Engineer: Which surface does this minibinder cover on its target, a nuclear transport factor 2 family protein from Bacteroidota?

The target sequence: MKIKSLLLGLLMLVGFQIKVQAQSEDEGIKACVNNYLDGVMQGDTARLNRAFHPTAMLRSINTNTGALQDLSVRKFVATTPAGGIQGRGGSTKLISYSYIGVSAVATVELRFGDFKYVDLLSMLKFGDNWKIVSRVFSRTDLDATVRGTAAAPSAGGAPAAPKPPVVKKSSANVKPKADDGW

The 94-residue starting binder: NEIIEALKARKKQLQAYLKEGQEAAADYKEYLKYDELERKELEANSSSPEAKKEIAELKKYEKKHRKAIADVEGEIASAKFKIKVVNELIKLLQ

Computed backbone of the complex, before any changes:
């Protein structure tokens, strides 16, 4: 073992620790969010299990009744669509995130052809790993957002993936289904 | 050498697979822990029909997680063995 290599390694460790700590929080939060977004895109239950704390709650308001709807991570993962939303022309986006100490929030968008979810994710740091402890989300019909410029529904660049109308009608103002967070 | 480089590339894939398997096993064990805690709390504190239904559902998730842990631990052991074989082949070819 070379003494010069040991001394250089010690100096690099000191400087590297300071930089790694700052990048580690940003990188750790983004890694957690990306596990969630990629898990949704691909239907990857291992990534979803990695992203969530087991006790996390997925919370929304039923737009027909105004009632709170709670869903466990175990139920959300159990209903993950095969192949995720990628095969349906879906997309995901990290809009923003911020953190204070070991607490973080992120806003993400899950976009389907004629509707989207906007998720407000709350995260905590457990040891060295960031985990989602809450997903608060709402559904928005993209036609209902009214772009003001569309003479036809082509203005929003709706994904080419067709909605499978095989057994379901429009879910807006129709009989509510059990909420599975998808 | 082309063969050694192919073996090193395979080793890198196996090491990534092993790491992902170890992380998945840890995740499943954590999910199992919380399912068991919730079930035991319900069993100790309620006999309602709603609690009985939730207990049965938690038992299903616990069973699924135990099987997933066993399957992933089998894959971990297999990957460790394959990495050992690849290391020996690289050593023999150098």
């Amino acid at each position: 073992m070379k003494i010069k290599s040991l001394l250089l390694g010690l100096l690099m460790l000191v400087g590297f620790q300071i930089k790694v700590q700052a990048q580690s929080e940003d990188e750790g939060i983004k890694a957690c969010v990306n596990n969630y977004l990629d898990g949704v895109m691909q239907g990857d239950t291992a990534r979803l299990n990695r992203a969530f704390h087991p006790t996390a709650m997925l919370r929304s308001i039923n737009t027909n009744t105004g009632a709170l709807q709670d869903l466990s991570v175990r139920k959300f993962v159990a209903t993950t669509p095969a192949g995720g939303i990628q095969g349906r022309g879906g997309s995901t986006k990290l809009i923003s995130y911020s953190y204070i100490g070991v607490s973080a929030v992120a806003t993400v968008e899950l976009r389907f052809g004629d509707f989207k979810y906007v998720d407000l994710l709350s995260m905590l740091k457990f040891g060295d790993n960031w985990k989602i402890v809450s997903r608060v989300f709402s559904r928005t019909d993209l036609d209902a957002t009214v772009r003001g410029t569309a003479a036809a529904p082509s203005a929003g660049g709706a994904p080419a993936a067709p909605k499978p109308p095989v057994v379901k009608k429009s879910s807006a103002n129709v009989k509510p289904k059990a909420d599975d967070g998808w | 050498n082309e063969i050694i480089e192919a073996l090193k590339a395979r080793k890198k894939q196996l090491q990534a697979y092993l790491k992902e398997g170890q992380e998945a096993a840890a995740d499943y064990k954590e999910y199992l822990k919380y399912d068991e805690l919730e079930r035991k709390e319900l069993e100790a504190n309620s006999s309602s029909p709603e609690a009985k239904k939730e207990i049965a559902e938690l038992k299903k998730y616990e069973k699924k997680h135990r099987k997933a842990i066993a399957d992933v631990e089998g894959e971990i052991a297999s990957a460790k063995f394959k990495i050992k074989v690849v290391n020996e082949l690289i050593k023999l070819l150098q």

Analyst: It covers two helical stretches, a loop and one strand residue. Target F52, H53, P54 and T55 form the loop, with N49 and V73 nearby and the positively charged R50, R74, K75 and K131 around them. All structures and binding effects here are computed, not measured.

On the binder's first helix, E23 and D27 form salt bridges with target R50, and D27 also reaches target K131. Binder E30, Y31 and Y34 cover the loop, while D35 and E38 pair with target R74. From the second helix, L58 and Y61 rest against that arginine, and E57 pairs with target K75.

Engineer: What happens with the binder mutations Y31W and E38D?

Analyst: Computed binding goes up, and this becomes the working design. W31 keeps the hydrogen bond to the backbone of target N49, loses the one to F52, and adds packing against F52 and R74. Binder D38 still pairs with target R74, and E20 gains a salt bridge to target R50. The broader ring plausibly fills the site better, though neither mutation is isolated.

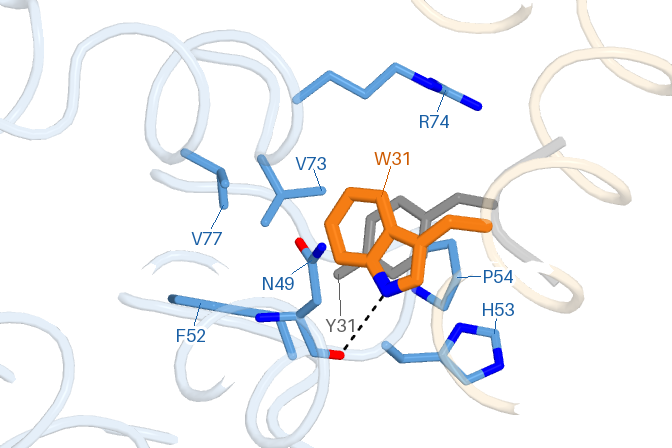
Y31W beside target N49, F52, P54, V73 and R74, with the old side chain gray, the new one orange and target residues blue. Dashes in these pictures mark polar contacts in a single prediction; the text follows the consensus of the predictions, so the two can differ.

Engineer: And D27N, W31M and L58I?

Analyst: That variant underperforms badly in silico, with no reliable placement on the target. Likely costs are the charge that paired D27 with target R50 and K131, the wide ring of W31, and the fit of L58 against target R74.

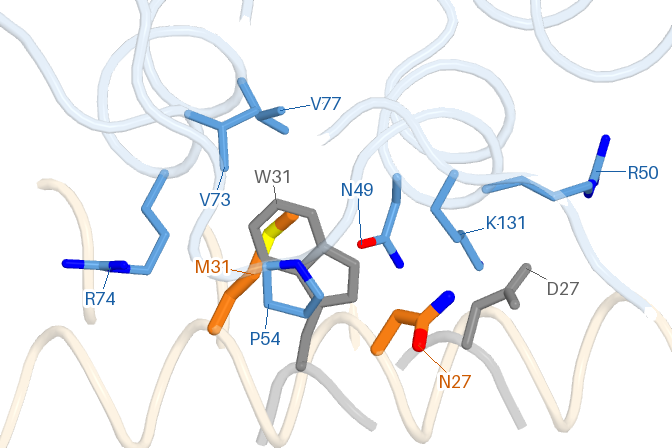
W31M and D27N near target N49, R50, P54, V73, R74 and K131.

Engineer: What about E20Q, E23R and Y61I?

Analyst: Computed binding goes down sharply. Two salt bridges to target R50 vanish, and R23 puts a positive charge beside it, which probably repels. I61 also loses the tyrosine's contact with target R74. A new bridge from binder E30 to target K131 does not compensate.

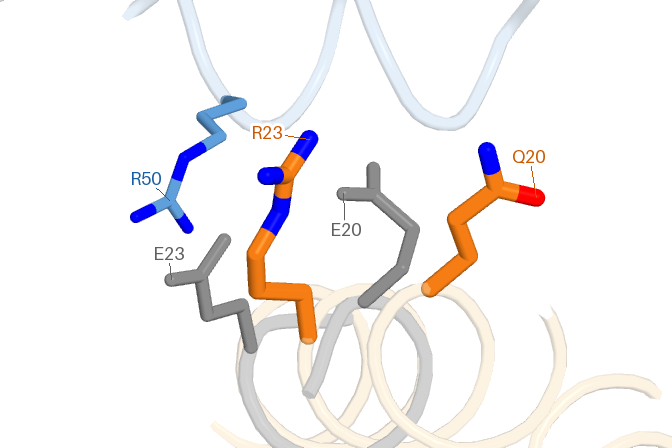
E23R and E20Q beside target R50.

Engineer: How do Y34Q and D35E fare?

Analyst: They underperform by a wide margin in silico, leaving the bound position uncertain. Glutamine removes the ring lying over target H53, P54 and T55. E35 keeps its charge, but its extra length could disturb the pairing with target R74.

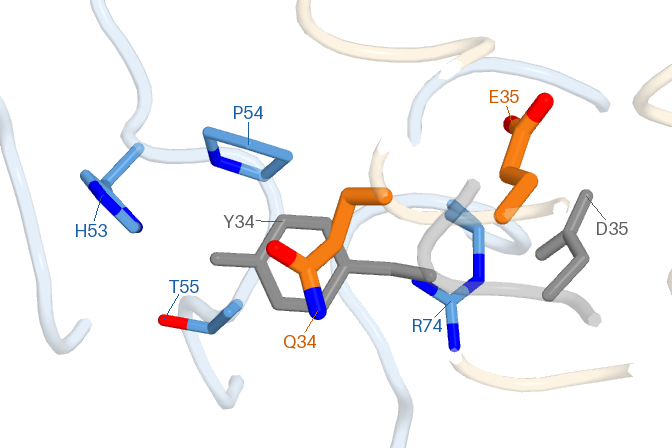
Y34Q and D35E with target H53, P54, T55 and R74.

Engineer: And E23L alone?

Analyst: It outperforms the working design in silico and is carried forward. Position 23 trades a salt bridge with target R50 for packing against it. Arginine has a hydrocarbon stem, and with binder E20 and D27 already meeting its charge, a leucine may be more useful than a third acid.

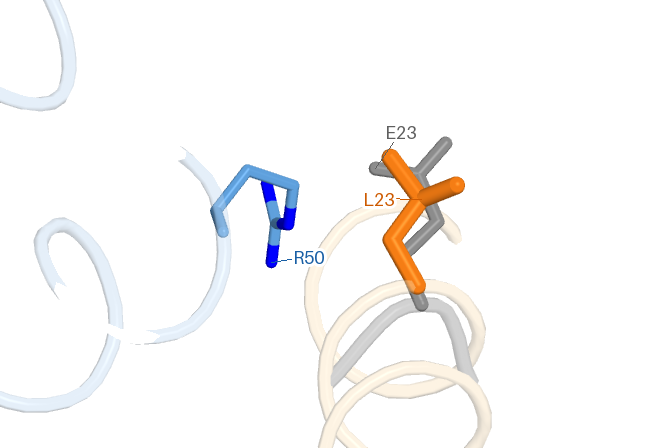
E23L beside target R50.

Engineer: What do L23E, D38E and Y61F do?

Analyst: Computed binding goes down. E23 regains its salt bridge, E38 keeps the one to target R74, and F61 touches target R74 and A78, while binder W31 loses target F52. Undoing the leucine is a likely cause, since it helps on its own.

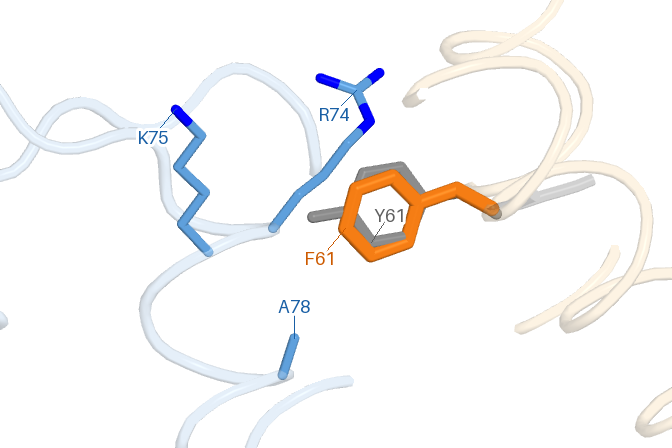
Y61F near target R74, K75 and A78.

Engineer: How about D35Y?

Analyst: It underperforms in silico. The salt bridge to target R74 gives way to packing and a hydrogen bond to that residue's backbone. The binder shifts and gains some contacts, but its L58 and Y61 leave R74 and its Y34 leaves target H53. A small acid apparently suits this spot better than a bulky ring.

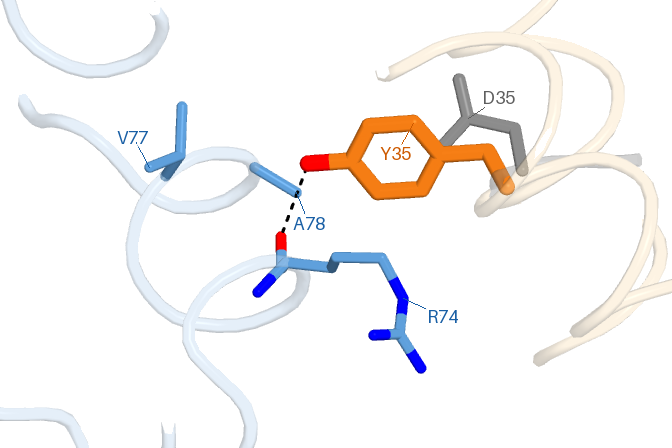
D35Y near target R74, V77 and A78, with the old binder laid onto the new pose.

Engineer: And D38N with E57K?

Analyst: Computed binding goes far down, and no dependable complex emerges. N38 lacks the charge that paired with target R74. Binder E57 has no steady contact in the working design, but a lysine there adds positive charge near a basic surface, which may also hurt.

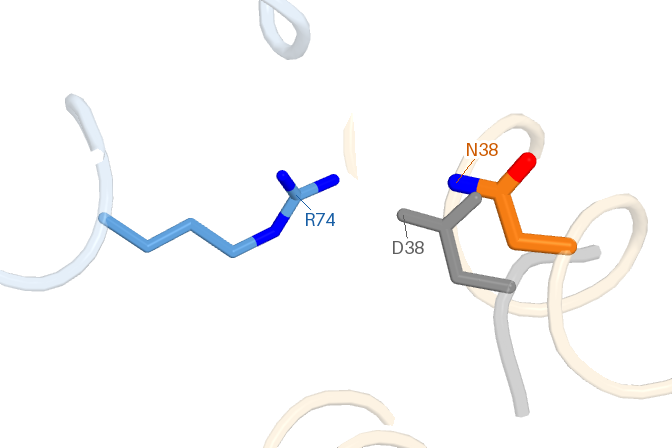
D38N beside target R74.

Engineer: What comes of E30W and Y61D?

Analyst: The pair underperforms heavily in silico and cannot be placed with confidence. Tryptophan may be too bulky where E30 meets target P54, and aspartate removes the ring that leaned on target R74.

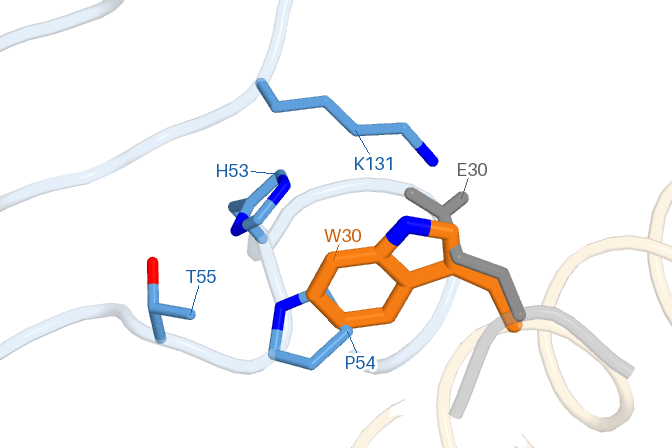
E30W near target H53, P54, T55 and K131, with the variant laid onto the earlier design's pose.

Engineer: And L23P, E30D and L58Y?

Analyst: Computed binding drops steeply, with no trustworthy arrangement to inspect. Proline tends to break helices and replaces the leucine against target R50. The other mutations resize side chains touching target P54 and R74, so the blame may be shared.

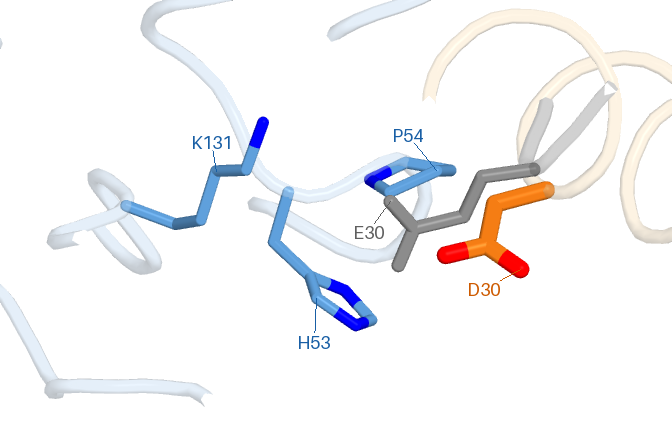
E30D near target H53, P54 and K131.

Engineer: What about P49K in the binder's second helix?

Analyst: Computed binding is essentially unchanged, so the working design keeps its proline. Neither side chain makes a lasting contact with the target, which probably explains the indifference.

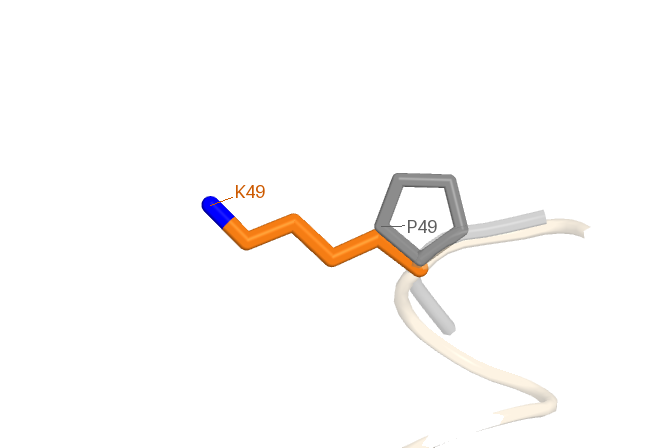
P49K, with no target residue close enough to be drawn.

Engineer: How do Y34E and L58D compare?

Analyst: In silico they underperform severely, and the binding mode is unresolved. Acids replace the ring over the target loop and the leucine against target R74. Extra negative charge seems a poor substitute for that packing, even on a basic surface.

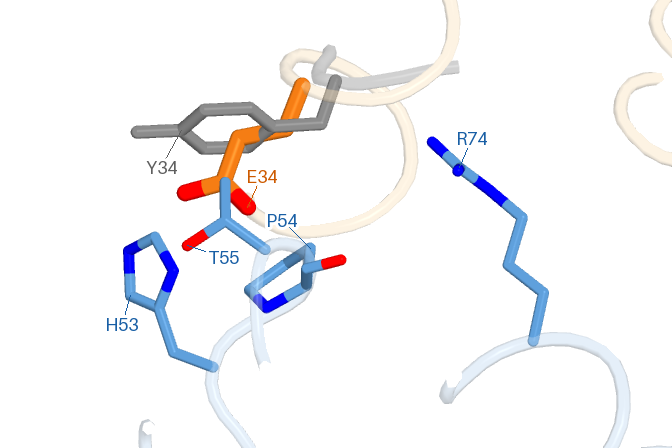
Y34E near target H53, P54, T55 and R74, with the variant laid onto the earlier design's pose.

Engineer: And A24N, D38E and K64M?

Analyst: Computed binding goes up, and all three enter the working design. Where alanine only grazed target R50, N24 makes a hydrogen bond to it. E38 keeps the salt bridge with target R74, and M64 has no steady contact where lysine brushed target A78. The hydrogen bond and the removal of a positive charge may both help, but their shares are unknown.

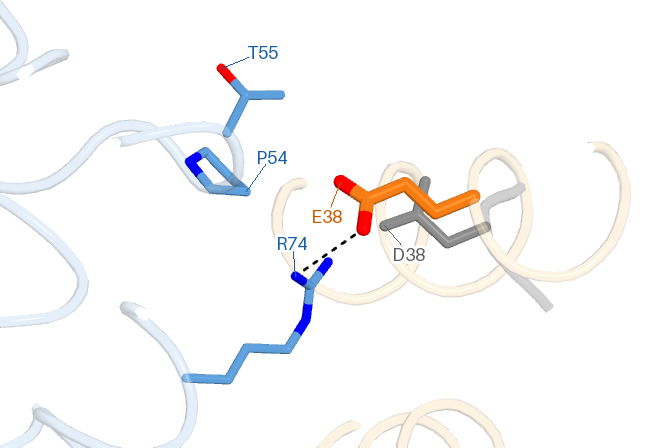
D38E near target P54, T55 and R74.

Engineer: What follows from L23G, N24Q and Y34I?

Analyst: The variant falls far below the working design in computed binding, without a convincing docked position. Glycine removes the packing against target R50 and may loosen the helix, glutamine may misplace the hydrogen bond, and isoleucine lacks the ring and hydroxyl that Y34 presents to target H53.

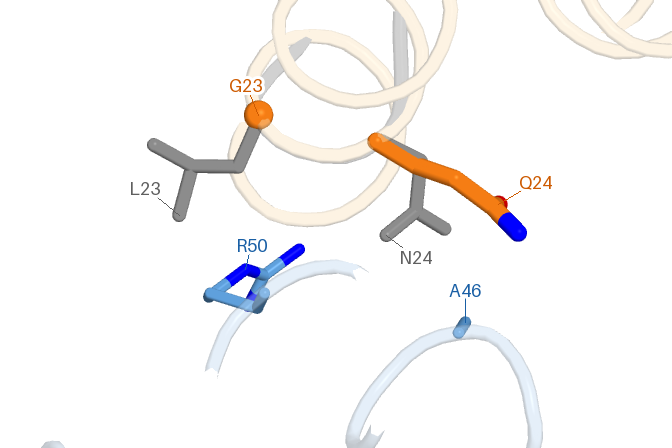
N24Q and L23G near target A46 and R50, with the variant laid onto the earlier design's pose.

Engineer: And E20Q with L23S?

Analyst: They underperform greatly in silico, and the complex is too uncertain to read. Both original residues engage target R50, so losing a charge partner and a nonpolar neighbor together probably weakens the hold on it.

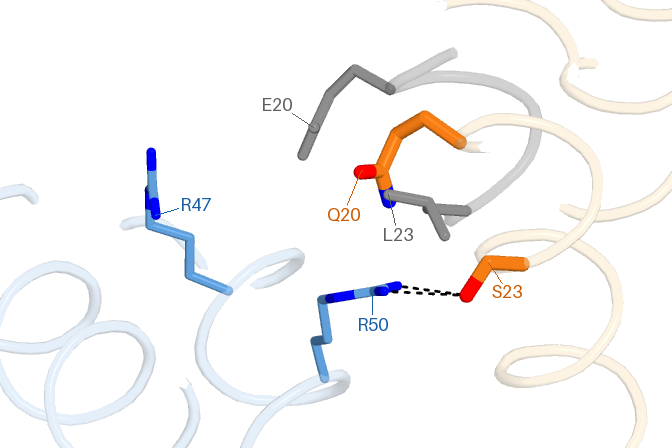
L23S and E20Q near target R47 and R50.

Engineer: How about E30W, D35H and L58Q?

Analyst: Computed binding goes down a long way, and the new contacts cannot be trusted. Target R74 is deprived of an acid and a leucine, while a much larger residue faces target P54. Any of these could contribute.

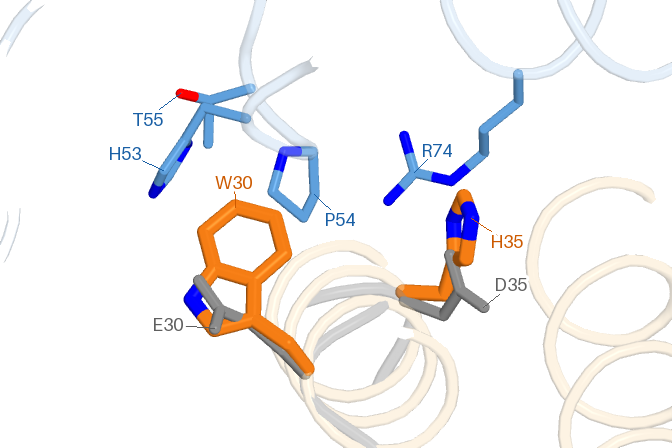
E30W and D35H near target H53, P54, T55 and R74, with the variant laid onto the earlier design's pose.

Engineer: What do L23F and L58R give?

Analyst: A variant that strongly underperforms in silico. F23 still lies against target R50, but R58 replaces nonpolar contact with a like charge close to target R74. Repulsion is the likelier explanation, although the phenylalanine is not tested alone.

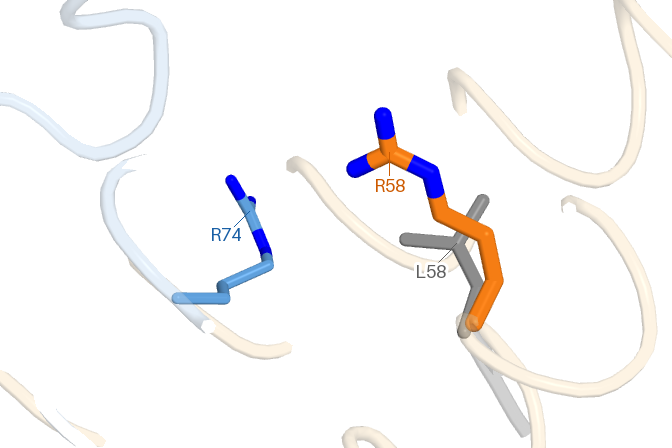
L58R beside target R74.

Engineer: And E30D with L58V?

Analyst: Computed binding goes down. Each side chain is a carbon shorter: D30 hardly reaches target P54, and V58 loses steady contact with target R74. Binder W31 also loses target F52. Reach appears to matter even when the chemistry is conserved.

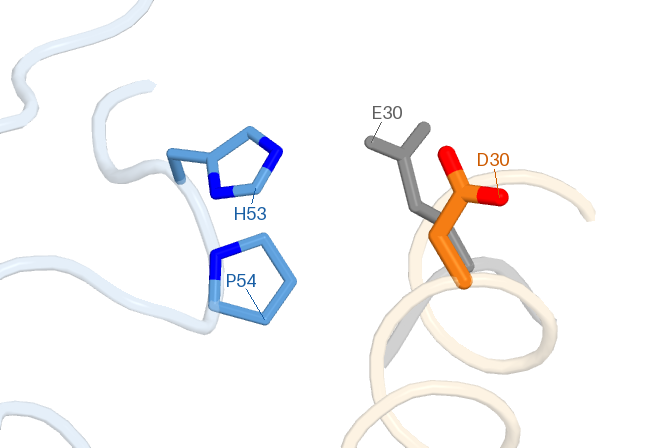
E30D near target H53 and P54.

Engineer: Which design comes out best overall?

Analyst: The one carrying E23L, A24N, Y31W and K64M, with position 38 back at glutamate. It far outperforms the start in silico, and its predicted interface is confident.

Its sequence: NEIIEALKARKKQLQAYLKEGQLNAADYKEWLKYDELERKELEANSSSPEAKKEIAELKKYEKMHRKAIADVEGEIASAKFKIKVVNELIKLLQ

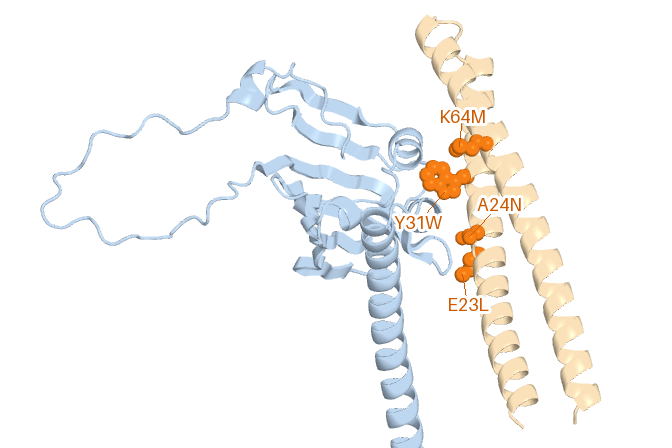
The final complex, with the target pale blue, the binder pale orange and side chains that differ from the start as orange spheres.

Engineer: So what does this target want from a binder?

Analyst: The predictions favor an aromatic center between two well-attended arginines. Binder W31 sits among target N49, F52, P54, V73 and R74, while binder Y34 and E30 cover the loop. Each arginine gets both charge partners and nonpolar contact. For target R50, that means acids at binder 20 and 27, leucine at 23 and a hydrogen-bonding asparagine at 24. For target R74, it means acids at binder 35 and 38, leucine at 58 and an aromatic ring at 61.

They disfavor positive charges beside those arginines, neutralized salt bridges, lost rings at 31 or 34, bulky rings at 30 or 35, shorter side chains at 30 and 58, and proline, glycine or serine at 23. Most of that is inferred from combined mutations; leucine over glutamate at 23 and aspartate over tyrosine at 35 are the preferences seen in isolation.